# Designing a minibinder for a NUDIX family hydrolase from Amygdalobacter nucleatus

Target sequence: MNMNFAEFFNHEIDFSGTKVALIIGDKVLSTLRDDIPTIPFPDMWELPGGCREANESGFECGQREILEELGINLDKASLLWAKQYKGLVSDKNSFFAVATISQSQIDQIKFGDEGQGYKLMTFSEFLNDSNVIPGLKVRLQDYLQATNQS

Starting binder sequence: QLSYEERFEAFLERYRELIRAFRERSSGSDHGMSDFDLEELIEEAVIMFEENGDEDYLERSLARYMAASQ

A model of the two together, with the target as the first chain:
């Protein structure tokens, strides 16, 4: 394994939040944002995740959000990739991570109170769908290129 | 007439000023947006600028959030 997750596990890293691409085969688990005018990107497909709380590590932030949104546990052993991304005007980076999810976990999903639902999209669907948040397409593409996935 | 790059940079600087002012007014408030949420809003506003020429999207969006939080 060539990936180093030290920063992703480090509570001392100051970051704004985490998004996690949960993948199985050639598909990623996508969540649909609420269709309300008081949030960014309403009614668009995205990935689970959200804001850092307390002094969480990037991993703990992703784990908490996935538990809240999907009712399942993110395991450290499932991690494939993690990277920090700079914001346009924020002085804090955010984490983007990729992890595997099993069909058994998908079958056990209990979708939470936020958002309209979830579905599995092929990577091609996600990268080409005009209703997916563009920044997440860039981040997933970075992973696929770095790991030579198609 | 300003170049696209000059207009885009002026647009970003205006957003930095608006966000700074927003953070000052919402400091210590449960109604404030996190840095993560603000960055998502900025990303959306950049898309609206690039695709539609909308230079005021962030200001209108912050006003909606302020009104909803009262």
């Amino acid at each position: 394994m060539n990936m180093n997750f030290a920063e992703f596990f480090n509570h001392e890293i100051d970051f704004s939040g985490t998004k996690v691409a949960l993948i199985i085969g050639d598909k990623v688990l996508s969540t649909l944002r609420d269709d309300i005018p008081t949030i960014p990107f309403p009614d668009m497909w995205e990935l689970p995740g959200g804001c850092r709380e307390a002094n969480e590590s990037g991993f703990e932030c992703g784990q908490r959000e996935i538990l809240e949104e999907l009712g399942i546990n993110l395991d450290k052993a499932s991690l494939l990739w993690a990277k920090q991304y700079k914001g346009l005007v924020s002085d804090k980076n955010s984490f983007f991570a990729v992890a595997t999810i099993s069909q058994s976990q998908i079958d056990q999903i209990k979708f939470g109170d936020e958002g309209q639902g979830y579905k599995l999209m092929t990577f091609s669907e996600f990268l080409n769908d005009s209703n997916v948040i563009p920044g997440l397409k860039v981040r997933l593409q970075d992973y696929l290129q770095a790991t030579n996935q198609s | 007439q300003l170049s696209y790059e000059e207009r885009f940079e002026a647009f970003l600087e205006r957003y930095r000023e608006l966000i700074r002012a927003f953070r000052e007014r919402s400091s210590g408030s449960d109604h404030g947006m996190s840095d993560f949420d603000l960055e998502e809003l900025i990303e959306e506003a950049v898309i609206m600028f690039e695709e539609n020429g909308d230079e005021d999207y962030l200001e209108r969006s912050l006003a909606r959030y302020m009104a909803a939080s009262q």

Every structure and binding outcome described here is a computational prediction, not a measurement.

## Phe36Gln

The starting design is the template, the best design so far, against which mutants are compared. Its Phe36, on helix 2, rests against target Ser16, Gly17, Lys19, Gly50, Cys51 and Ser94. What happens when glutamine replaces it?

The substitution is predicted to diminish binding sharply. The mutant cannot be placed reliably on the target, probably because a flexible, polar amide covers this patch less well than a flat, nonpolar ring.

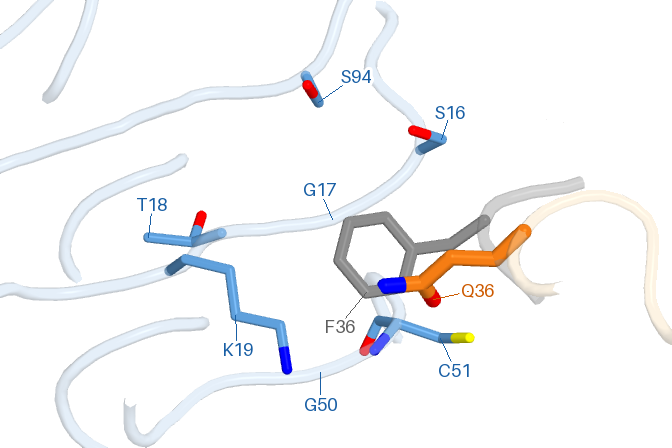
Phe36Gln beside target Ser16, Gly17, Lys19, Gly50, Cys51 and Ser94, with the old side chain gray, the new one orange and target residues blue. The close-ups each come from a single predicted structure, whose polar contacts are dashed; the description keeps to bonds found in a majority of the models.

## Ile19Leu, Glu40Met and Glu43Asp

Binder Ile19, on helix 1, touches target Val89. On helix 2, Glu40 forms a salt bridge with target Arg33 and lies near Pro40 and Glu46, while Glu43 meets target Phe41 and pairs with Arg139. How do these substitutions fare together?

They are predicted to diminish binding, and the template stays. No dependable pose emerges. The shorter aspartate may struggle to reach target Arg139, but no substitution can be singled out.

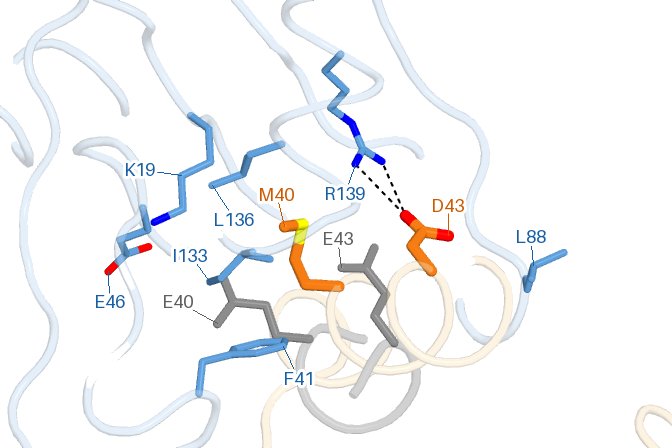
Glu40Met and Glu43Asp with target Phe41, Glu46 and Arg139.

## Phe36Tyr, Glu39Ser and Ile47Tyr

Along helix 2 from Phe36, binder Glu39 touches target Gly87 and Ser90 and hydrogen-bonds to the backbone of Leu88 and Ser90. Binder Ile47 meets target Phe41 and Pro134. What do hydroxyl-bearing side chains do at these positions?

The combination is predicted to diminish binding greatly and is dropped. Its placement is uncertain. Serine may be too short to reach the target loop, and either tyrosine could crowd its site.

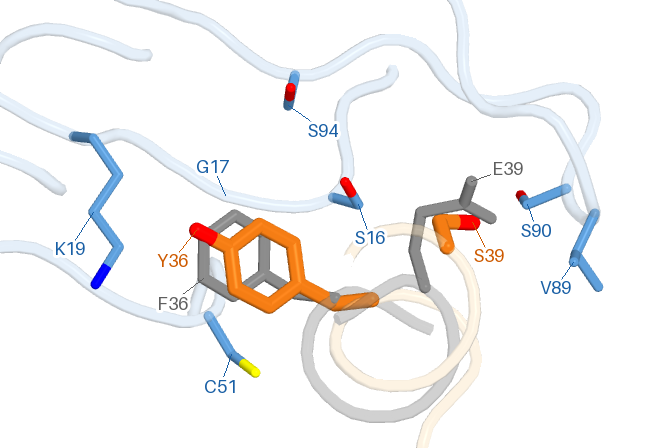
Phe36Tyr and Glu39Ser with target Ser16, Lys19, Cys51 and Ser90.

## Arg16Met and Glu39Thr

Binder Arg16, on helix 1, leans on target Val89, in the loop that binder Glu39 hydrogen-bonds to. What follows from removing both charges?

This pair is predicted to diminish binding severely, so the template stands. Again the pose is unresolved. Threonine may lack reach, like serine, although the methionine could also contribute.

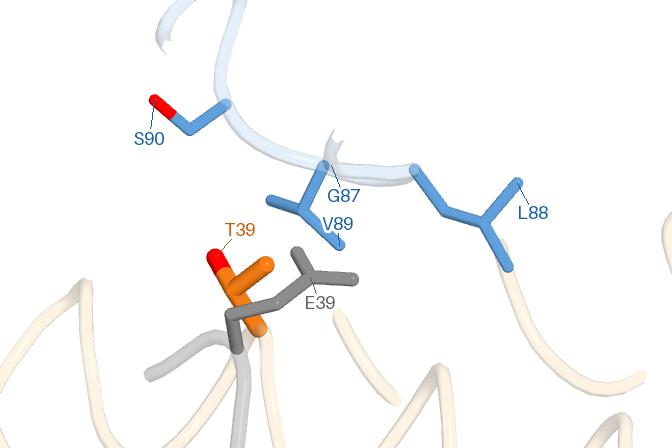
Glu39Thr beside target Gly87, Leu88, Val89 and Ser90.

## Phe36Met, Glu40Ile and Val46Met

Binder Phe36 covers the patch around target Gly50, binder Glu40 pairs with target Arg33, and binder Val46, also on helix 2, touches target Leu88. How does this nonpolar set compare?

The mutant is predicted to diminish binding and is set aside. With no trustworthy pose, the cause is unclear, though losing the ring at binder position 36 is a plausible factor.

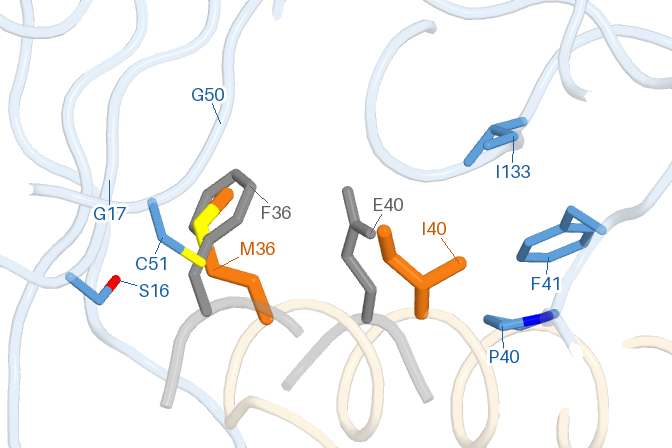
Phe36Met and Glu40Ile with target Pro40, Phe41, Gly50 and Cys51.

## Asp35Gln and Val46Leu

Binder Asp35, early in helix 2, forms a salt bridge with target Lys92 but sits near the like-charged Asp91. Binder Val46 contacts target Leu88. What comes of lengthening both side chains?

Doing so is predicted to diminish binding, and neither substitution is kept. Binder Gln35 touches target Ser90 without the salt bridge, and Leu46 makes no lasting contact. Binder Glu39 also loses its backbone hydrogen bond to target Ser90. These losses may outweigh new contacts from helix 1 to the same loop.

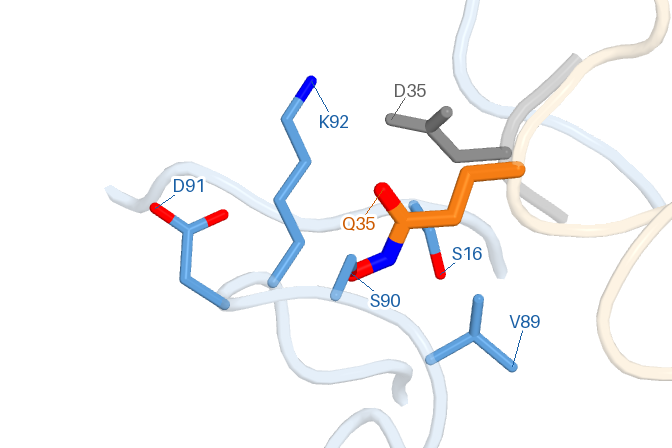
Asp35Gln with target Ser90, Asp91 and Lys92.

## Arg16Pro, Glu39Asp and Glu40Met

Binder Arg16 and Glu39 both engage the target loop around Val89, while binder Glu40 lies between the opposite charges of target Arg33 and Glu46. Where do these substitutions lead?

They are predicted to leave binding essentially unchanged, so the template remains. The binder shifts. Its Asp39 hydrogen-bonds to the backbone of target Leu88, Val89 and Ser90 and to the Ser90 side chain, and its Met40 meets target Phe41 and Leu136. Binder Pro16 loses contact and may distort helix 1, so gains and losses could be cancelling.

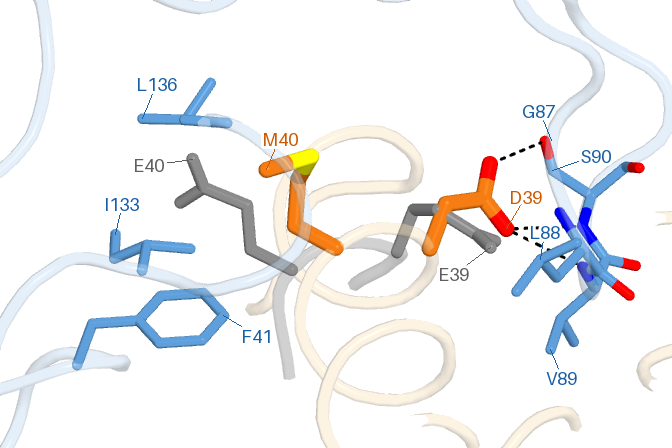
Glu39Asp and Glu40Met with target Phe41, Leu88, Val89, Ser90 and Leu136.

## Met33Leu and Glu39Arg

Binder Met33, in the loop before helix 2, has no regular target partner. Binder Glu39 bonds to the backbone of target Leu88 and Ser90. What does a charge reversal there do, alongside the leucine?

The pair is predicted to boost binding and becomes the template. Binder Arg39 hydrogen-bonds to the backbone of target Lys86 and Gly87 and lies against Leu88, while Leu33 stays out of contact. Binder Tyr4 now reaches target Pro134, Gly135 and Val138. These gains may compensate for placing arginine near target Arg139 and for losing the salt bridges of binder Asp35 and Glu43.

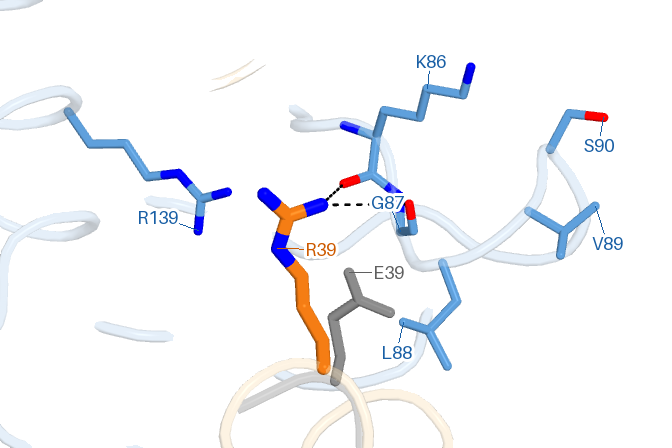
Glu39Arg with target Lys86, Gly87, Leu88 and Arg139.

## Arg39Asp, Glu44Ala and Ser61Glu

Binder Arg39 holds the backbone of target Lys86 and Gly87. Binder Glu44, on helix 2, touches target Pro40 and Phe41 and bonds to the latter's backbone, while Ser61, on helix 3, has no stable contact. What is the effect of changing all three?

Together they are predicted to boost binding, and all are carried forward. The pose moves, and binder Tyr4 loses its contacts. Binder Asp39 makes its earlier hydrogen bonds to target Leu88, Val89 and Ser90, Ala44 nestles against target Phe41 and Pro134, and Glu61 finds no partner. A short carboxylate suits backbone NH groups, and alanine may let the helix sit closer, but their shares cannot be separated.

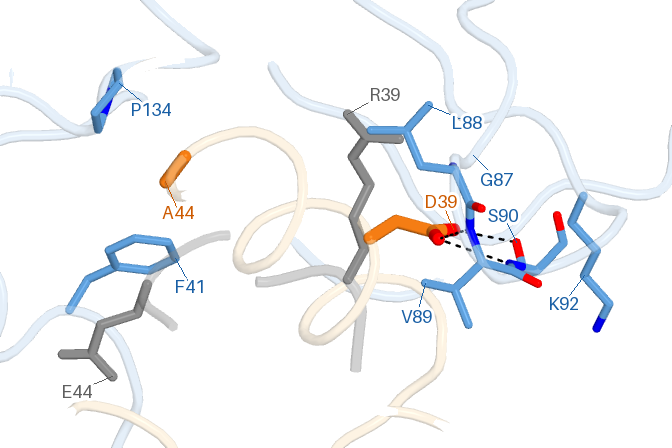
Arg39Asp and Glu44Ala with target Phe41, Leu88, Val89, Ser90 and Pro134.

## Glu43Pro

In this template, binder Glu43 touches target Gly135 and again pairs with Arg139. What does proline do here?

A large change follows: it is predicted to diminish binding, and it is discarded. No reliable pose is found. Proline cannot form the salt bridge and, lacking a backbone NH, probably disrupts helix 2, which carries much of the interface.

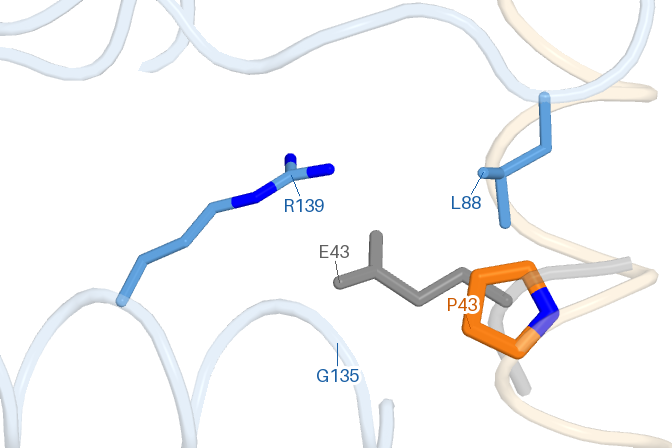
Glu43Pro with target Leu88, Gly135 and Arg139.

## Ser69Asn

Binder Ser69, at the end of helix 3, makes no consistent target contact. Does asparagine make a difference?

It is predicted to boost binding and joins the template. Binder Asn69 touches target Thr38 and hydrogen-bonds to its backbone, and binder Tyr65 gains contact with target Pro40. The longer amide probably spans a gap that serine cannot.

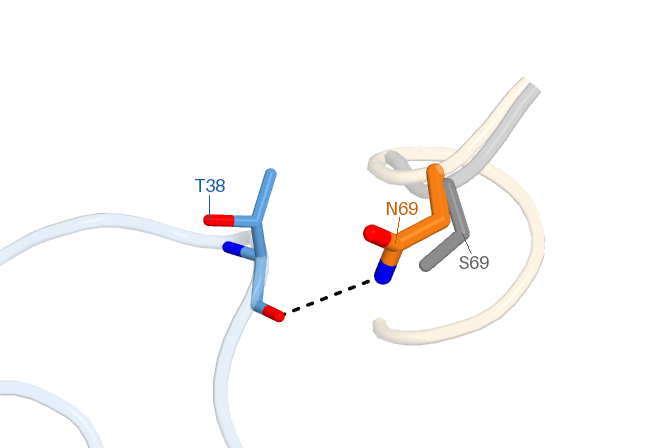
Ser69Asn beside target Thr38.

## Tyr15Leu and Tyr57Trp

Binder Tyr15, on helix 1, has no persistent target contact, and Tyr57, on helix 3, only grazes target Phe41. What happens when both are replaced?

The mutant is predicted to boost binding and takes over as template. Binder Trp57 rests against target Phe41, while Leu15 remains out of contact. The larger ring is a plausible source of the gain, though the leucine could help through the binder's own fold.

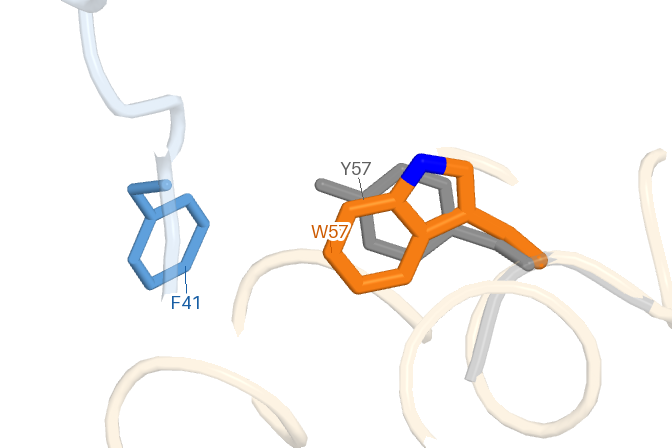
Tyr57Trp beside target Phe41.

## Glu40Met and Leu58Phe

Binder Glu40 now touches target Phe41 and Ile133, close to the like-charged Glu46. Binder Leu58, on helix 3, has no steady partner on the target. How do methionine and phenylalanine compare?

Predicted binding stays about level, and the template is retained. Binder Met40 contacts target Phe41 and Leu136, and Phe58 adds no contact. Removing the apparent charge repulsion brings no net benefit here, which the contacts do not explain.

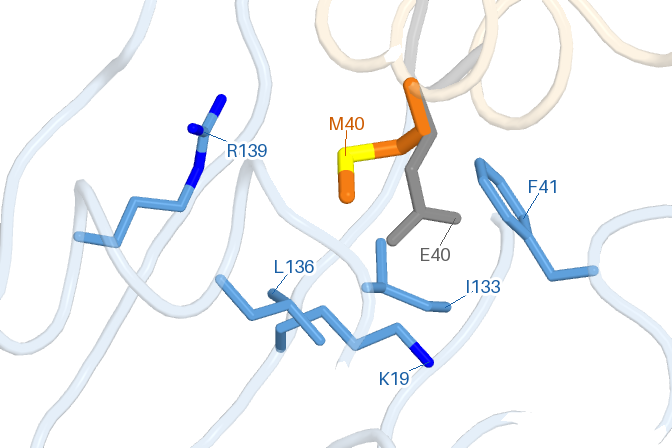
Glu40Met with target Phe41, Ile133 and Leu136.

## Ile19Ala, Ile42Ala and Glu50Lys

Binder Ile19 touches target Val89, and binder Ile42, on helix 2, touches target Leu88 and Val89. Binder Glu50, further along that helix, lacks a lasting contact. What results from two smaller side chains and a reversed charge?

These substitutions are predicted to boost binding, and the template adopts them. Both alanines keep the isoleucines' partners, while binder Lys50 has none. Binder Arg23 gains a hydrogen bond to the backbone of target Val89, and binder Glu43 meets target Leu88. Less bulk may let the target loop settle closer, although the lysine may also matter.

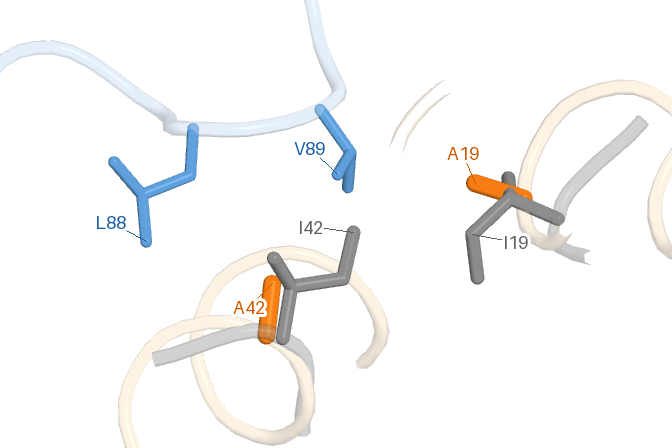
Ile19Ala and Ile42Ala with target Leu88 and Val89.

## Phe36Leu, Glu40Val and Arg64Val

Binder Phe36 still covers its original patch, and Glu40 touches target Phe41 and Ile133. Binder Arg64, on helix 3, hydrogen-bonds to the backbone of target Pro37 and Ile39 and lies against Pro42. How do smaller aliphatic residues perform?

The set is predicted to diminish binding and is not kept. Binder Leu36 misses target Lys19 and Ser94, Val40 retains only target Phe41, and Val64 loses contact altogether. Each gives up some reach, so any of them could contribute.

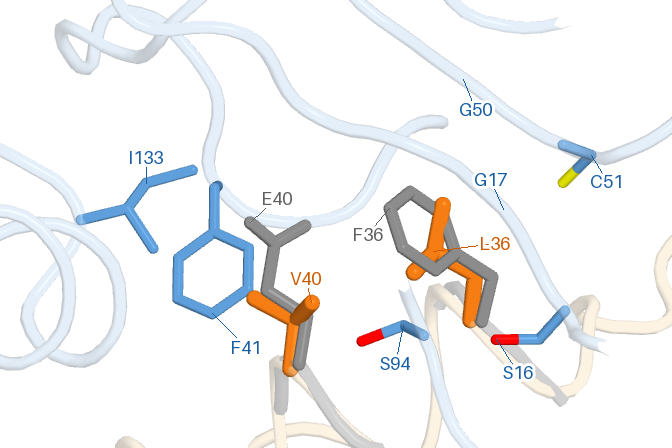
Phe36Leu and Glu40Val with target Phe41, Gly50, Cys51, Ser94 and Ile133.

## Leu38Ala

Binder Leu38, on helix 2, only brushes target Val89. What does trimming it do?

Alanine is predicted to diminish binding, so leucine stays. The glancing contact persists and offers no explanation. Binder Ile47 loses target Val138, hinting that the leucine helps hold the helix in position.

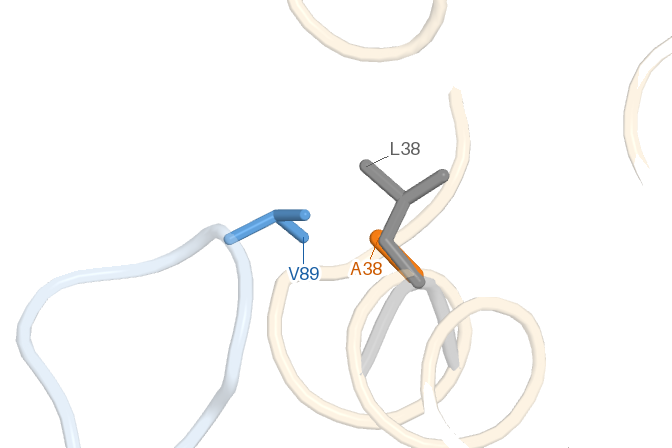
Leu38Ala beside target Val89.

## Arg23Pro, Asp39Asn and Ala68Met

Binder Arg23, on helix 1, bonds to the backbone of target Val89, and binder Asp39 bonds along the same loop. Binder Ala68, on helix 3, touches target Pro37 and Thr38. What do these substitutions bring?

This mutant is predicted to diminish binding, leaving the template in place. Binder Asn39 and Met68 keep their predecessors' partners, but Pro23 loses its hydrogen bond, and binder Val46 and Ile47 slip from target Leu88 and Val138, respectively. Proline may disturb helix 1, and neutral asparagine may bond more weakly than aspartate.

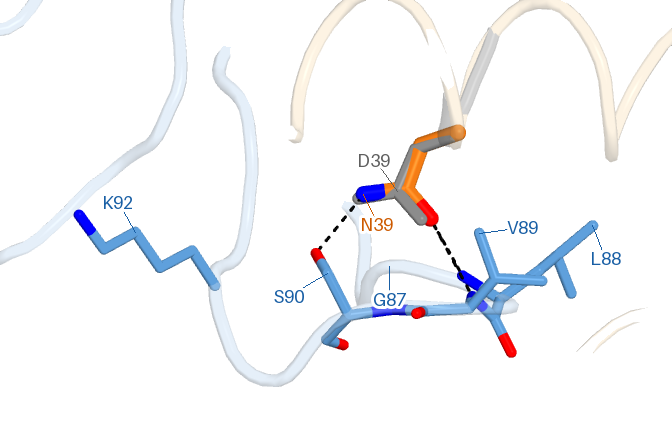
Asp39Asn with target Gly87, Leu88, Val89 and Ser90.

## The resulting design

The best design overall carries Tyr15Leu, Ile19Ala, Met33Leu, Glu39Asp, Ile42Ala, Glu44Ala, Glu50Lys, Tyr57Trp, Ser61Glu and Ser69Asn. Together they are predicted to boost binding greatly over the start, with a confidently modelled interface.

Final binder sequence: QLSYEERFEAFLERLRELARAFRERSSGSDHGLSDFDLDELAEAAVIMFKENGDEDWLERELARYMAANQ

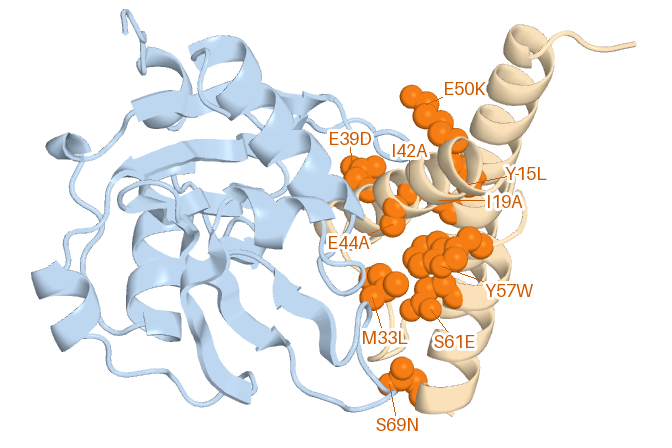
The whole final complex, with the target pale blue, the binder pale orange and side chains that differ from the start as orange spheres.

## What this target wants from a binder

The predictions favor phenylalanine at binder position 36, against the patch around target Gly17, Gly50 and Cys51. Every mutant replacing it is predicted to diminish binding, though only glutamine is tested alone.

At the target loop from Gly87 to Ser90, they favor backbone hydrogen bonds from binder Asp39, Arg16 and Arg23, with small alanines at 19 and 42. Arginine at 39 offers another way to hold this loop, whereas serine and threonine appear only in mutants predicted to fare far worse.

Around target Phe41 and Pro134, the favored binder surface is nonpolar, with Ala44, Ile47 and the broad ring of Trp57. Nearby, binder Glu43 pairs with target Arg139. Along target Pro37 to Ile39, the favored side chains are long enough to hydrogen-bond to the backbone, as binder Arg64 and Asn69 do. Much of this evidence comes from combined substitutions.

The predictions argue against proline in the middle of helix 2 and against trimming binder Leu38, despite its marginal contact. They also show no advantage in making binder position 40 nonpolar.